# Varying a nanobody against an actinomycete NUDIX hydrolase

The starting design was a 117-residue nanobody that met its target, a NUDIX hydrolase from Actinomycetes, mainly through CDR2 and CDR3.

Target: MTDTTAQDAHEDRRPTPRREGAGSRLTCLGPSAAPAFEAVTSAAVVAVTDDGTLLLADLARGVDLPGGHVQRGDGSPEQTARRETWEEVRAELADLLLVEVVESDYFGPDDLTYMLIYAARVLSLQPWTGGHESAGRVLLPPADFLARYQGTHPDLMRHLVTTALAALAAS

Starting nanobody: EVQLVESGGGLVQPGRSLTLSCAASGFSFDNYIVGWYRQAPGKQRELVAAIDGLKAKYADSVKGRFTISRDNAKNSIYLQMNSLRPEDTALYYCAAMHWMNFEPDYWGQGTQVTVSS

Modelled complex:
């Protein structure tokens, strides 16, 4: 590890994997933003069970929302969200409510990309049959998930979960 | 154990081509933004090219000359570098970023590309 410099010309330096200065700016635009589907890179779901727990994927990198990249063949971000939820946690979801559009400037200011975050109630859980990269699914109260979350944007995750729960309670 | 291993660097003359490879082990590139960064001596590390799902991006200085590609079956990405110039001389790093994180989670050790007469 070295370097002292342009994207890492951060104003300050350290010898482990780097942050700030080289990272992207994320901006929450709210559920009324309507980016073109061609600029949407990913979708995820805050999936809530009848007893108020979150349905989460148990991934090698930690527990996280079901979600992932838009793939060829997805016709909408909703299709991405439903496909990823089935693949990662074997669940069927009720109506999806769009609760947040997160804008990223990772590809530069002339090439903004978007992640769409939905809230949904869980309709059914299908038996876990194995053969999947993840260890399975995890049900956690929202506070427990937020305490365990190890991603790089814990304040964003708190916002997403809080907003999704509020949206479902109002519906 | 998670690793990213770059290969394919070397010394080449201006105008020639190289292909860099990056192989991942210990995790799958699925649901990662993956890409190449470079760092020249005394300069900051900069993004060269990345793939995020179906979308690819290139730094302006390499557009038309470099092409990034992904082979999910081999859990690898590649950077085809054509029409190399002395200013492309740098240590080239592979990096992977989970789509939710927006900062690289994993870095390779780098492979040196030197473009000189």
């Amino acid at each position: 590890m070295t370097d002292t410099t342009a994207q890492d010309a951060h104003e300050d330096r350290r010898p482990t994997p780097r942050r700030e200065g080289a990272g992207s700016r994320l901006t929450c635009l709210g559920p009324s933003a309507a980016p073109a589907f061609e600029a949407v890179t990913s979708a995820a779901v805050v999936a809530v069970t009848d007893d108020g727990t979150l349905l989460l994927a148990d991934l090698a990198r930690g527990v996280d929302l079901p979600g992932g990249h838009v793939q060829r063949g997805d016709g909408s971000p909703e299709q991405t969200a439903r496909r990823e939820t089935w693949e990662e946690v074997r669940a069927e979801l009720a109506d999806l409510l769009l609760v947040e559009v997160v804008e990223s400037d990772y590809f530069g200011p002339d090439d903004l990309t978007y992640m769409l975050i939905y809230a949904a109630r869980v309709l059914s859980l299908q038996p876990w049959t194995g053969g999947h990269e993840s260890a399975g699914r995890v049900l956690l109260p929202p506070a427990d998930f937020l305490a365990r979350y190890q991603g790089t944007h814990p304040d964003l995750m708190r916002h997403l979960v809080t907003t999704a729960l509020a949206a479902l309670a109002a519906s | 154990e998670v690793q990213l291993v770059e290969s394919g660097g070397g010394l080449v003359q201006p105008g020639r081509s190289l292909t860099l490879s990056c192989a991942a082990s210990g995790f799958s590139f699925d649901n990662y933004i993956v890409g190449w960064y470079r760092q020249a001596p005394g300069k900051q590390r900069e993004l060269v090219a990345a793939i995020d799902g179906l979308k690819a991006k290139y730094a302006d200085s390499v557009k038309g000359r470099f092409t990034i590609s992904r082979d999910n079956a081999k859990n690898s990405i590649y950077l085809q570098m054509n029409s190399l110039r002395p200013e492309d001389t740098a240590l080239y790093y592979c990096a992977a970023m989970h789509w939710m994180n927006f900062e690289p989670d994993y870095w390779g050790q780098g492979t040196q590309v030197t473009v000189s007469s």

Numbering is sequential along each chain, with no antibody scheme applied. The nanobody's W99 nestled among target S42, A44, G67, G68, H69 and M115, while its CDR2 lay across target Y106 and F107. All structures, gains, losses and ties here were computed rather than measured.

## L54D, K55A and M97Q

In CDR2, L54 had touched target Q71, and K55 had paired with target D111 and touched T113. CDR3's M97 lay against target Y106. The variant showed reduced predicted binding compared with the start. Q97 kept its contact, but D54 and A55 largely let go and the pose shifted. Losing both packing and a salt bridge probably contributed.

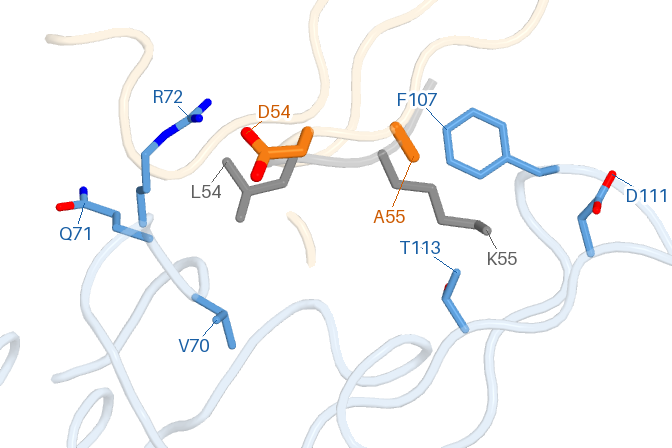
L54D and K55A near target Q71 and D111, with old side chains gray, new ones orange and target residues blue. These views use one predicted model apiece and draw its polar contacts as dashes; some don't hold up in repeat predictions, and the text doesn't count them.

## D52Y and K55D

CDR2's D52 had hydrogen-bonded to target H69 and touched T41 and F107, while K55 paired with target D111. By the model's reckoning, this candidate was a far weaker binder than the running best. No reliable pose emerged, so crowding by tyrosine and repulsion from target D111 remained guesses.

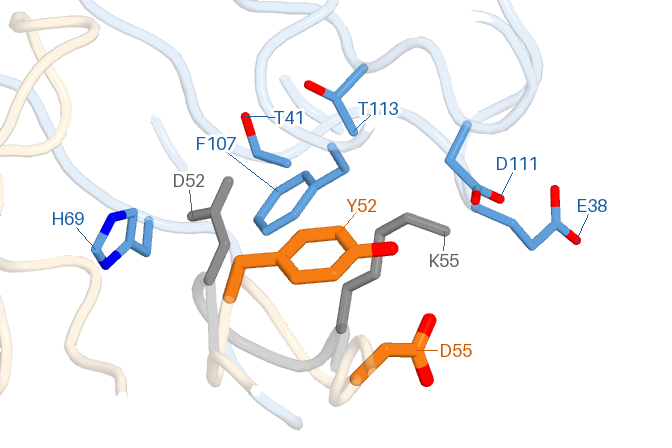
D52Y and K55D with target H69 and D111.

## A50L and M97I

CDR2's A50 had touched target Y106 and F107, sharing the tyrosine with the binder's M97. This candidate was predicted to be as good a binder as the running best and was not kept. L50 met both rings, while I97 only grazed the tyrosine. Small packing effects may have cancelled.

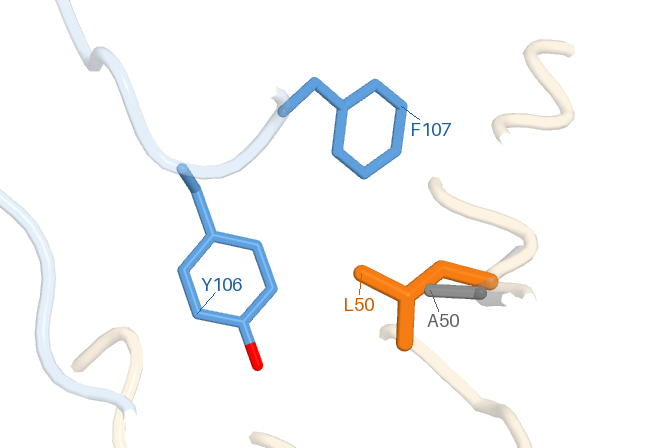
A50L beside target Y106 and F107.

## D52E and K57R

In CDR2, D52 had hydrogen-bonded to target H69, and K57 to target F107's backbone. Modelled binding was preserved, and the start stayed. In a shifted pose, E52 bonded to target T41 and R57 paired with target D111. These longer, charge-preserving side chains apparently traded old bonds for comparable ones.

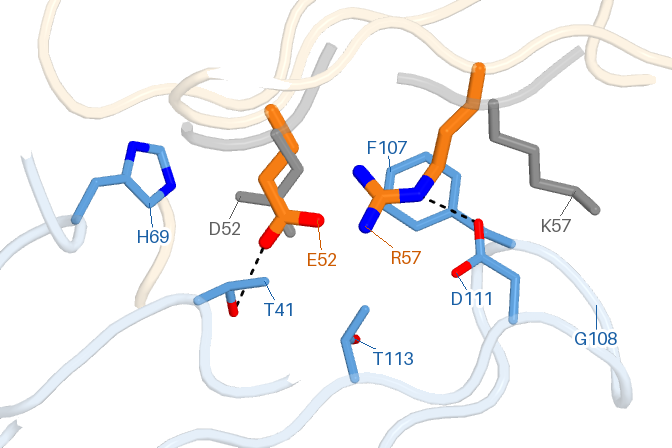
D52E and K57R near target T41, F107 and D111.

## D52N and N101S

D52 had bonded to target H69, and the backbone of CDR3's N101 to target T152 and H153. The changes likely left complex formation unaffected and were not kept. As the pose shifted, N52 loosened, but S101 and the binder's D105 both engaged target R61, perhaps compensating.

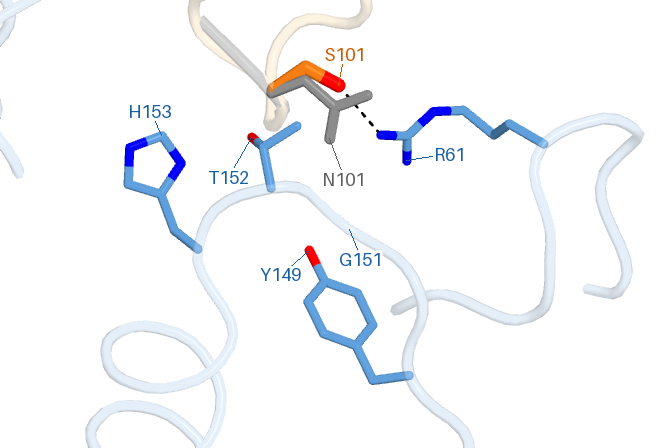
N101S near target R61, T152 and H153.

## S28T, N101D and F102R

CDR1's S28 had grazed target E133. In CDR3, N101 had held target T152 and H153, and F102 had rested against target L26, S104 and M115. With these changes, recognition was predicted to improve, making this the running best.

In a shifted pose, T28 hydrogen-bonded to target E133, and D101 formed a salt bridge with target R61. R102 left the hydrophobic patch and bonded through its backbone to target S24 and T152. The polar gains plausibly outweighed the lost packing, though no change was tested alone.

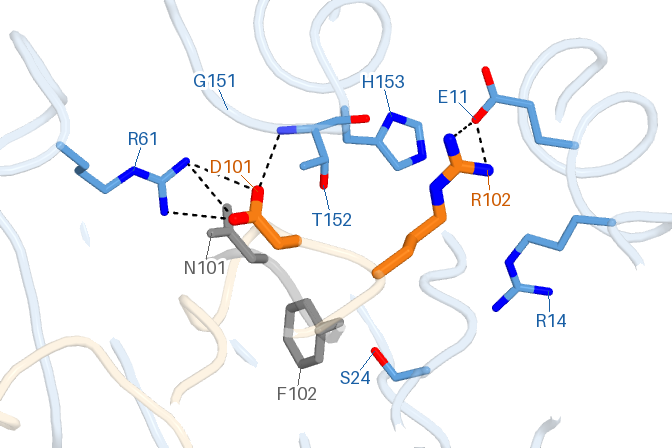
F102R and N101D near target S24, R61 and T152.

## H98W and R102G

CDR3's H98 had hydrogen-bonded to target R61, while R102 touched target S24, T152 and H153. The variant showed improved computed binding and became the running best. W98 lay against target L59 and R61 and hydrogen-bonded to D64, and G102 kept the backbone bond to target S24. Tryptophan's broad ring and NH donor seemed suited to this mixed patch, though removing arginine may also have helped.

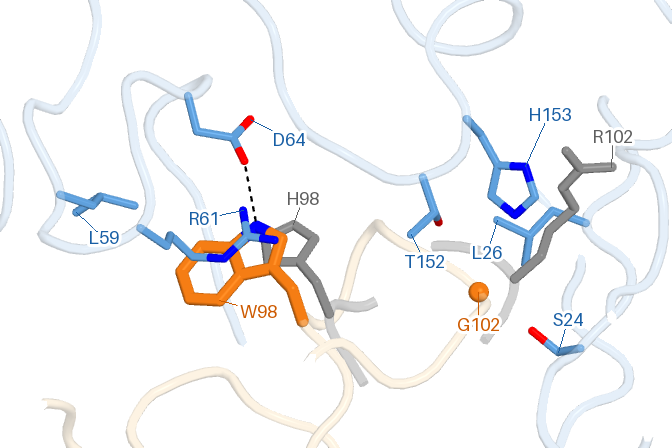
R102G and H98W near target S24, L59, R61 and D64.

## D52M and P104F

D52 had contacted target T41, H69 and F107, and CDR3's P104 had touched target A22. By the model's reckoning, this candidate matched the running best, which stayed. M52 lost its hydrogen bond but spread over target T41, Y106, F107 and T113, while F104 reached target P17 and Y106. Packing lost elsewhere may have offset these gains.

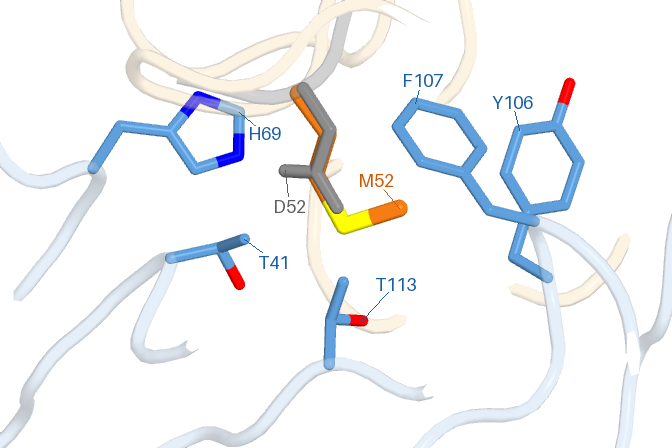
D52M among target T41, Y106, F107 and T113.

## W98Y and M100R

In CDR3, W98 had bonded to target D64, and M100 had touched target L160. This candidate was predicted to be a worse binder than the running best. Y98 lost the hydrogen bond. R100 paired with target D64 but sat close to target R61, so repulsion and lost hydrophobic contact may have outweighed the salt bridge.

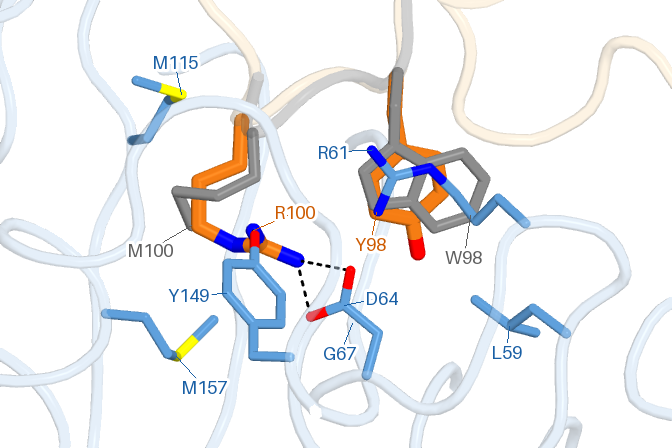
M100R and W98Y near target L59, R61 and D64.

## D52W and L54Q

D52 had bonded to target H69, and L54 had lain along target V70, Q71 and R72. Modelled binding was impaired. W52 packed without that bond, and Q54 held only target R72. The binder's G53 also lost its bond to target H69, suggesting that CDR2 sat less snugly.

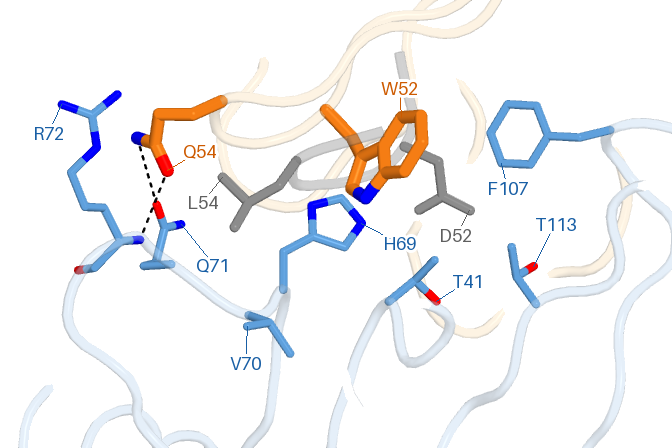
D52W and L54Q near target H69, R72 and F107.

## D101R and G102P

D101 had paired with target R61, and G102 had bonded to target S24's backbone. The changes were predicted to strongly disfavor complex formation. P102 added a bond to target G23, but both binder salt bridges to target R61, from D101 and D105, vanished, and W99 slipped off target G67 and G68. Charge reversal and proline's stiffness were both plausible causes.

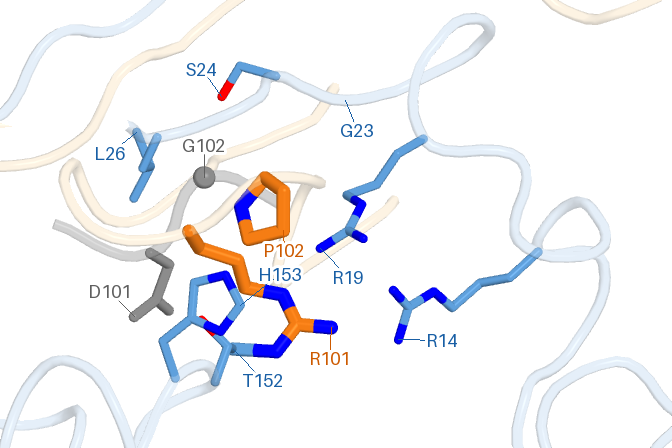
D101R and G102P near target G23, S24 and T152.

## W98Y, M100G and P104I

W98 had contacted target L59, R61 and D64, while M100 touched target L160 and P104 target A22. With these changes, recognition was expected to deteriorate. Y98 kept the hydrogen bond but lost target L59, G100 made only glancing contacts, and I104 found no steady partner. CDR3 had probably surrendered too much packing.

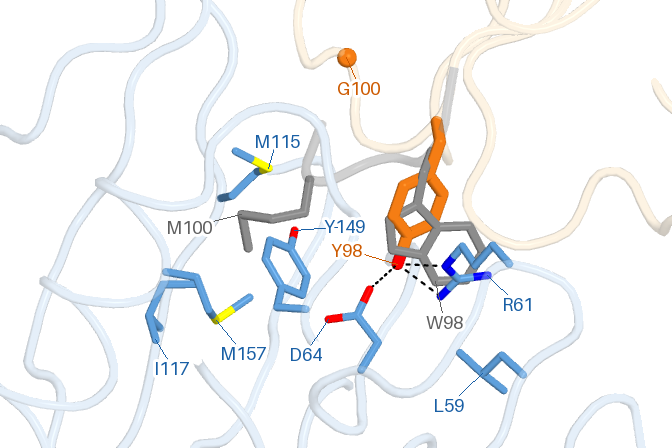
W98Y and M100G near target L59, R61 and D64.

## Y32F and L54R

CDR1's Y32 had grazed target R61 and H69, and L54 had covered target V70 through R72. The variant showed greatly reduced predicted binding. R54 reached over to the backbone of target F37 and V40, while the binder's D52 lost target H69 and F107. Arginine may have pulled CDR2 out of place, although its effect was not isolated.

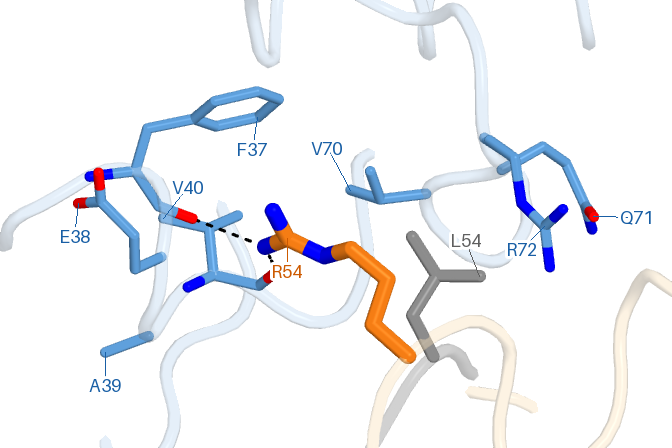
L54R near target F37, V40 and V70.

## A50H, K57H and M97I

A50 and M97 had touched target Y106, and K57 target F107. By the model's reckoning, this was a far weaker binder than the running best. Both histidines gained hydrogen bonds, while I97 loosened and the binder's M100 and D101 lost contacts. The contacts did not readily explain so large a drop.

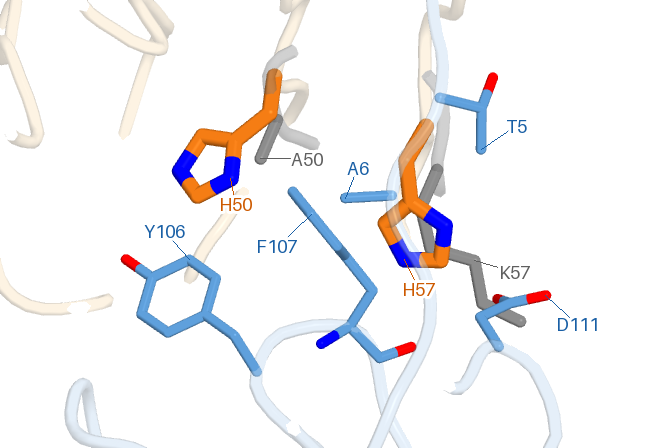
K57H and A50H near target Y106, F107 and D111.

## G102I and D105Y

In CDR3, G102 had bonded to target S24, and D105 had paired with target R61. This candidate was predicted to be a worse binder than the running best. I102 touched target S24, L26 and H153, and Y105 leaned on target R61. That packing apparently failed to repay the lost backbone bond and salt bridge.

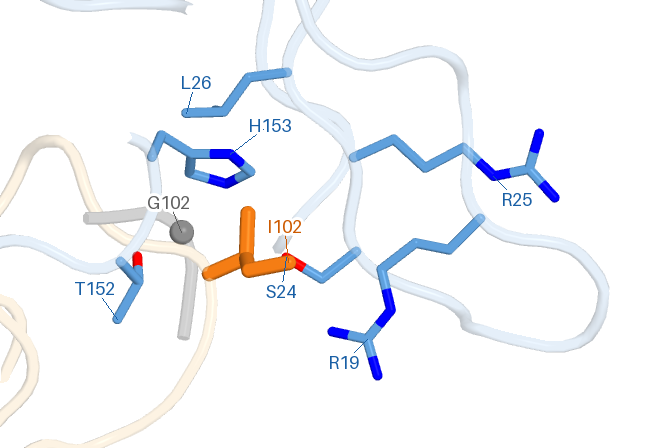
G102I near target S24, L26 and H153.

## I33L, D52N and D105A

CDR1's I33 had touched target Y106, D52 had bonded to target H69, and D105 had paired with target R61. Computed binding was impaired. L33 and N52 kept their predecessors' contacts, whereas A105 had no steady partner, leaving the missing salt bridge as the likeliest cause.

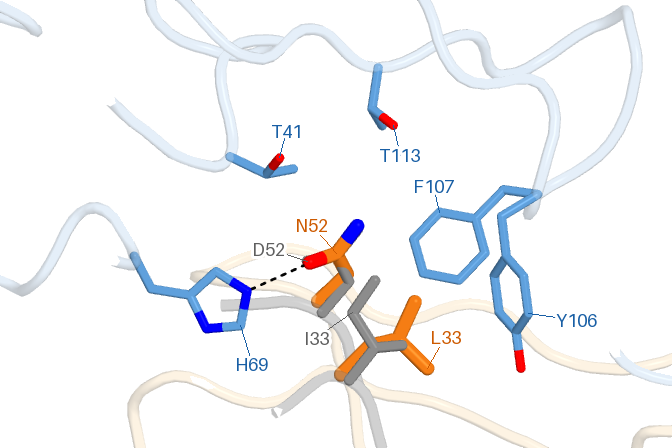
D52N and I33L near target H69, Y106 and F107.

## D52M and G102F

D52 had contacted target T41, H69 and F107, and G102 had bonded to target S24. The changes were predicted to favor complex formation and were kept. In a shifted pose, M52 spanned target T41, Y106, F107 and T113, and the restored F102 covered target L26, S104, Y106 and M115. Added hydrophobic packing probably helped. D52M had been neutral alongside P104F, which pointed toward F102 or the combination without settling it.

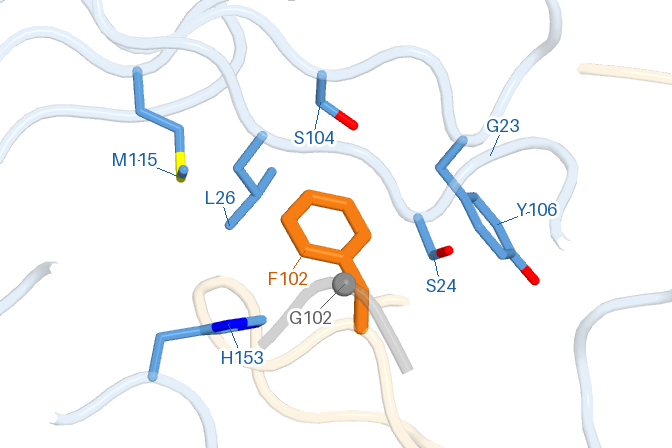
G102F among target L26, S104, Y106 and M115.

## The overall best and what the target favors

That last candidate was the best overall, with far better predicted binding than the start. Its net changes were S28T, D52M, H98W and N101D.

Final nanobody: EVQLVESGGGLVQPGRSLTLSCAASGFTFDNYIVGWYRQAPGKQRELVAAIMGLKAKYADSVKGRFTISRDNAKNSIYLQMNSLRPEDTALYYCAAMWWMDFEPDYWGQGTQVTVSS

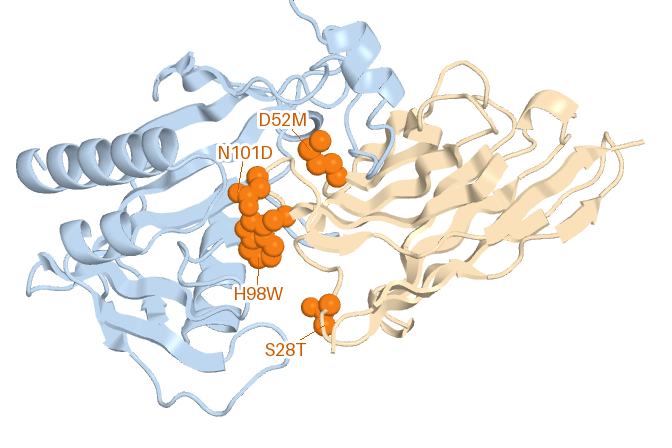
The final complex, with the target pale blue, the binder pale orange and side chains that differ from the start as orange spheres.

In CDR3, the predictions favored tryptophan at 98 against target L59, R61 and D64, methionine at 100 near target L156 and M157, and aspartates at 101 and 105 paired with target R61. The binder's W99 remained central but was never varied. Position 102 accepted different solutions, with phenylalanine on the target's L26 and M115 patch in the best design.

In CDR2, they favored leucine at 54 along target V70 through R72, lysine at 55, and, alongside the binder's F102, flexible methionine at 52 against target Y106 and F107. Judging from combined changes, they argued against aromatics at 52, polar or charged replacements at 54, arginine at 100 or 101, removing the acid at 105, and thinning CDR3's hydrophobic contacts.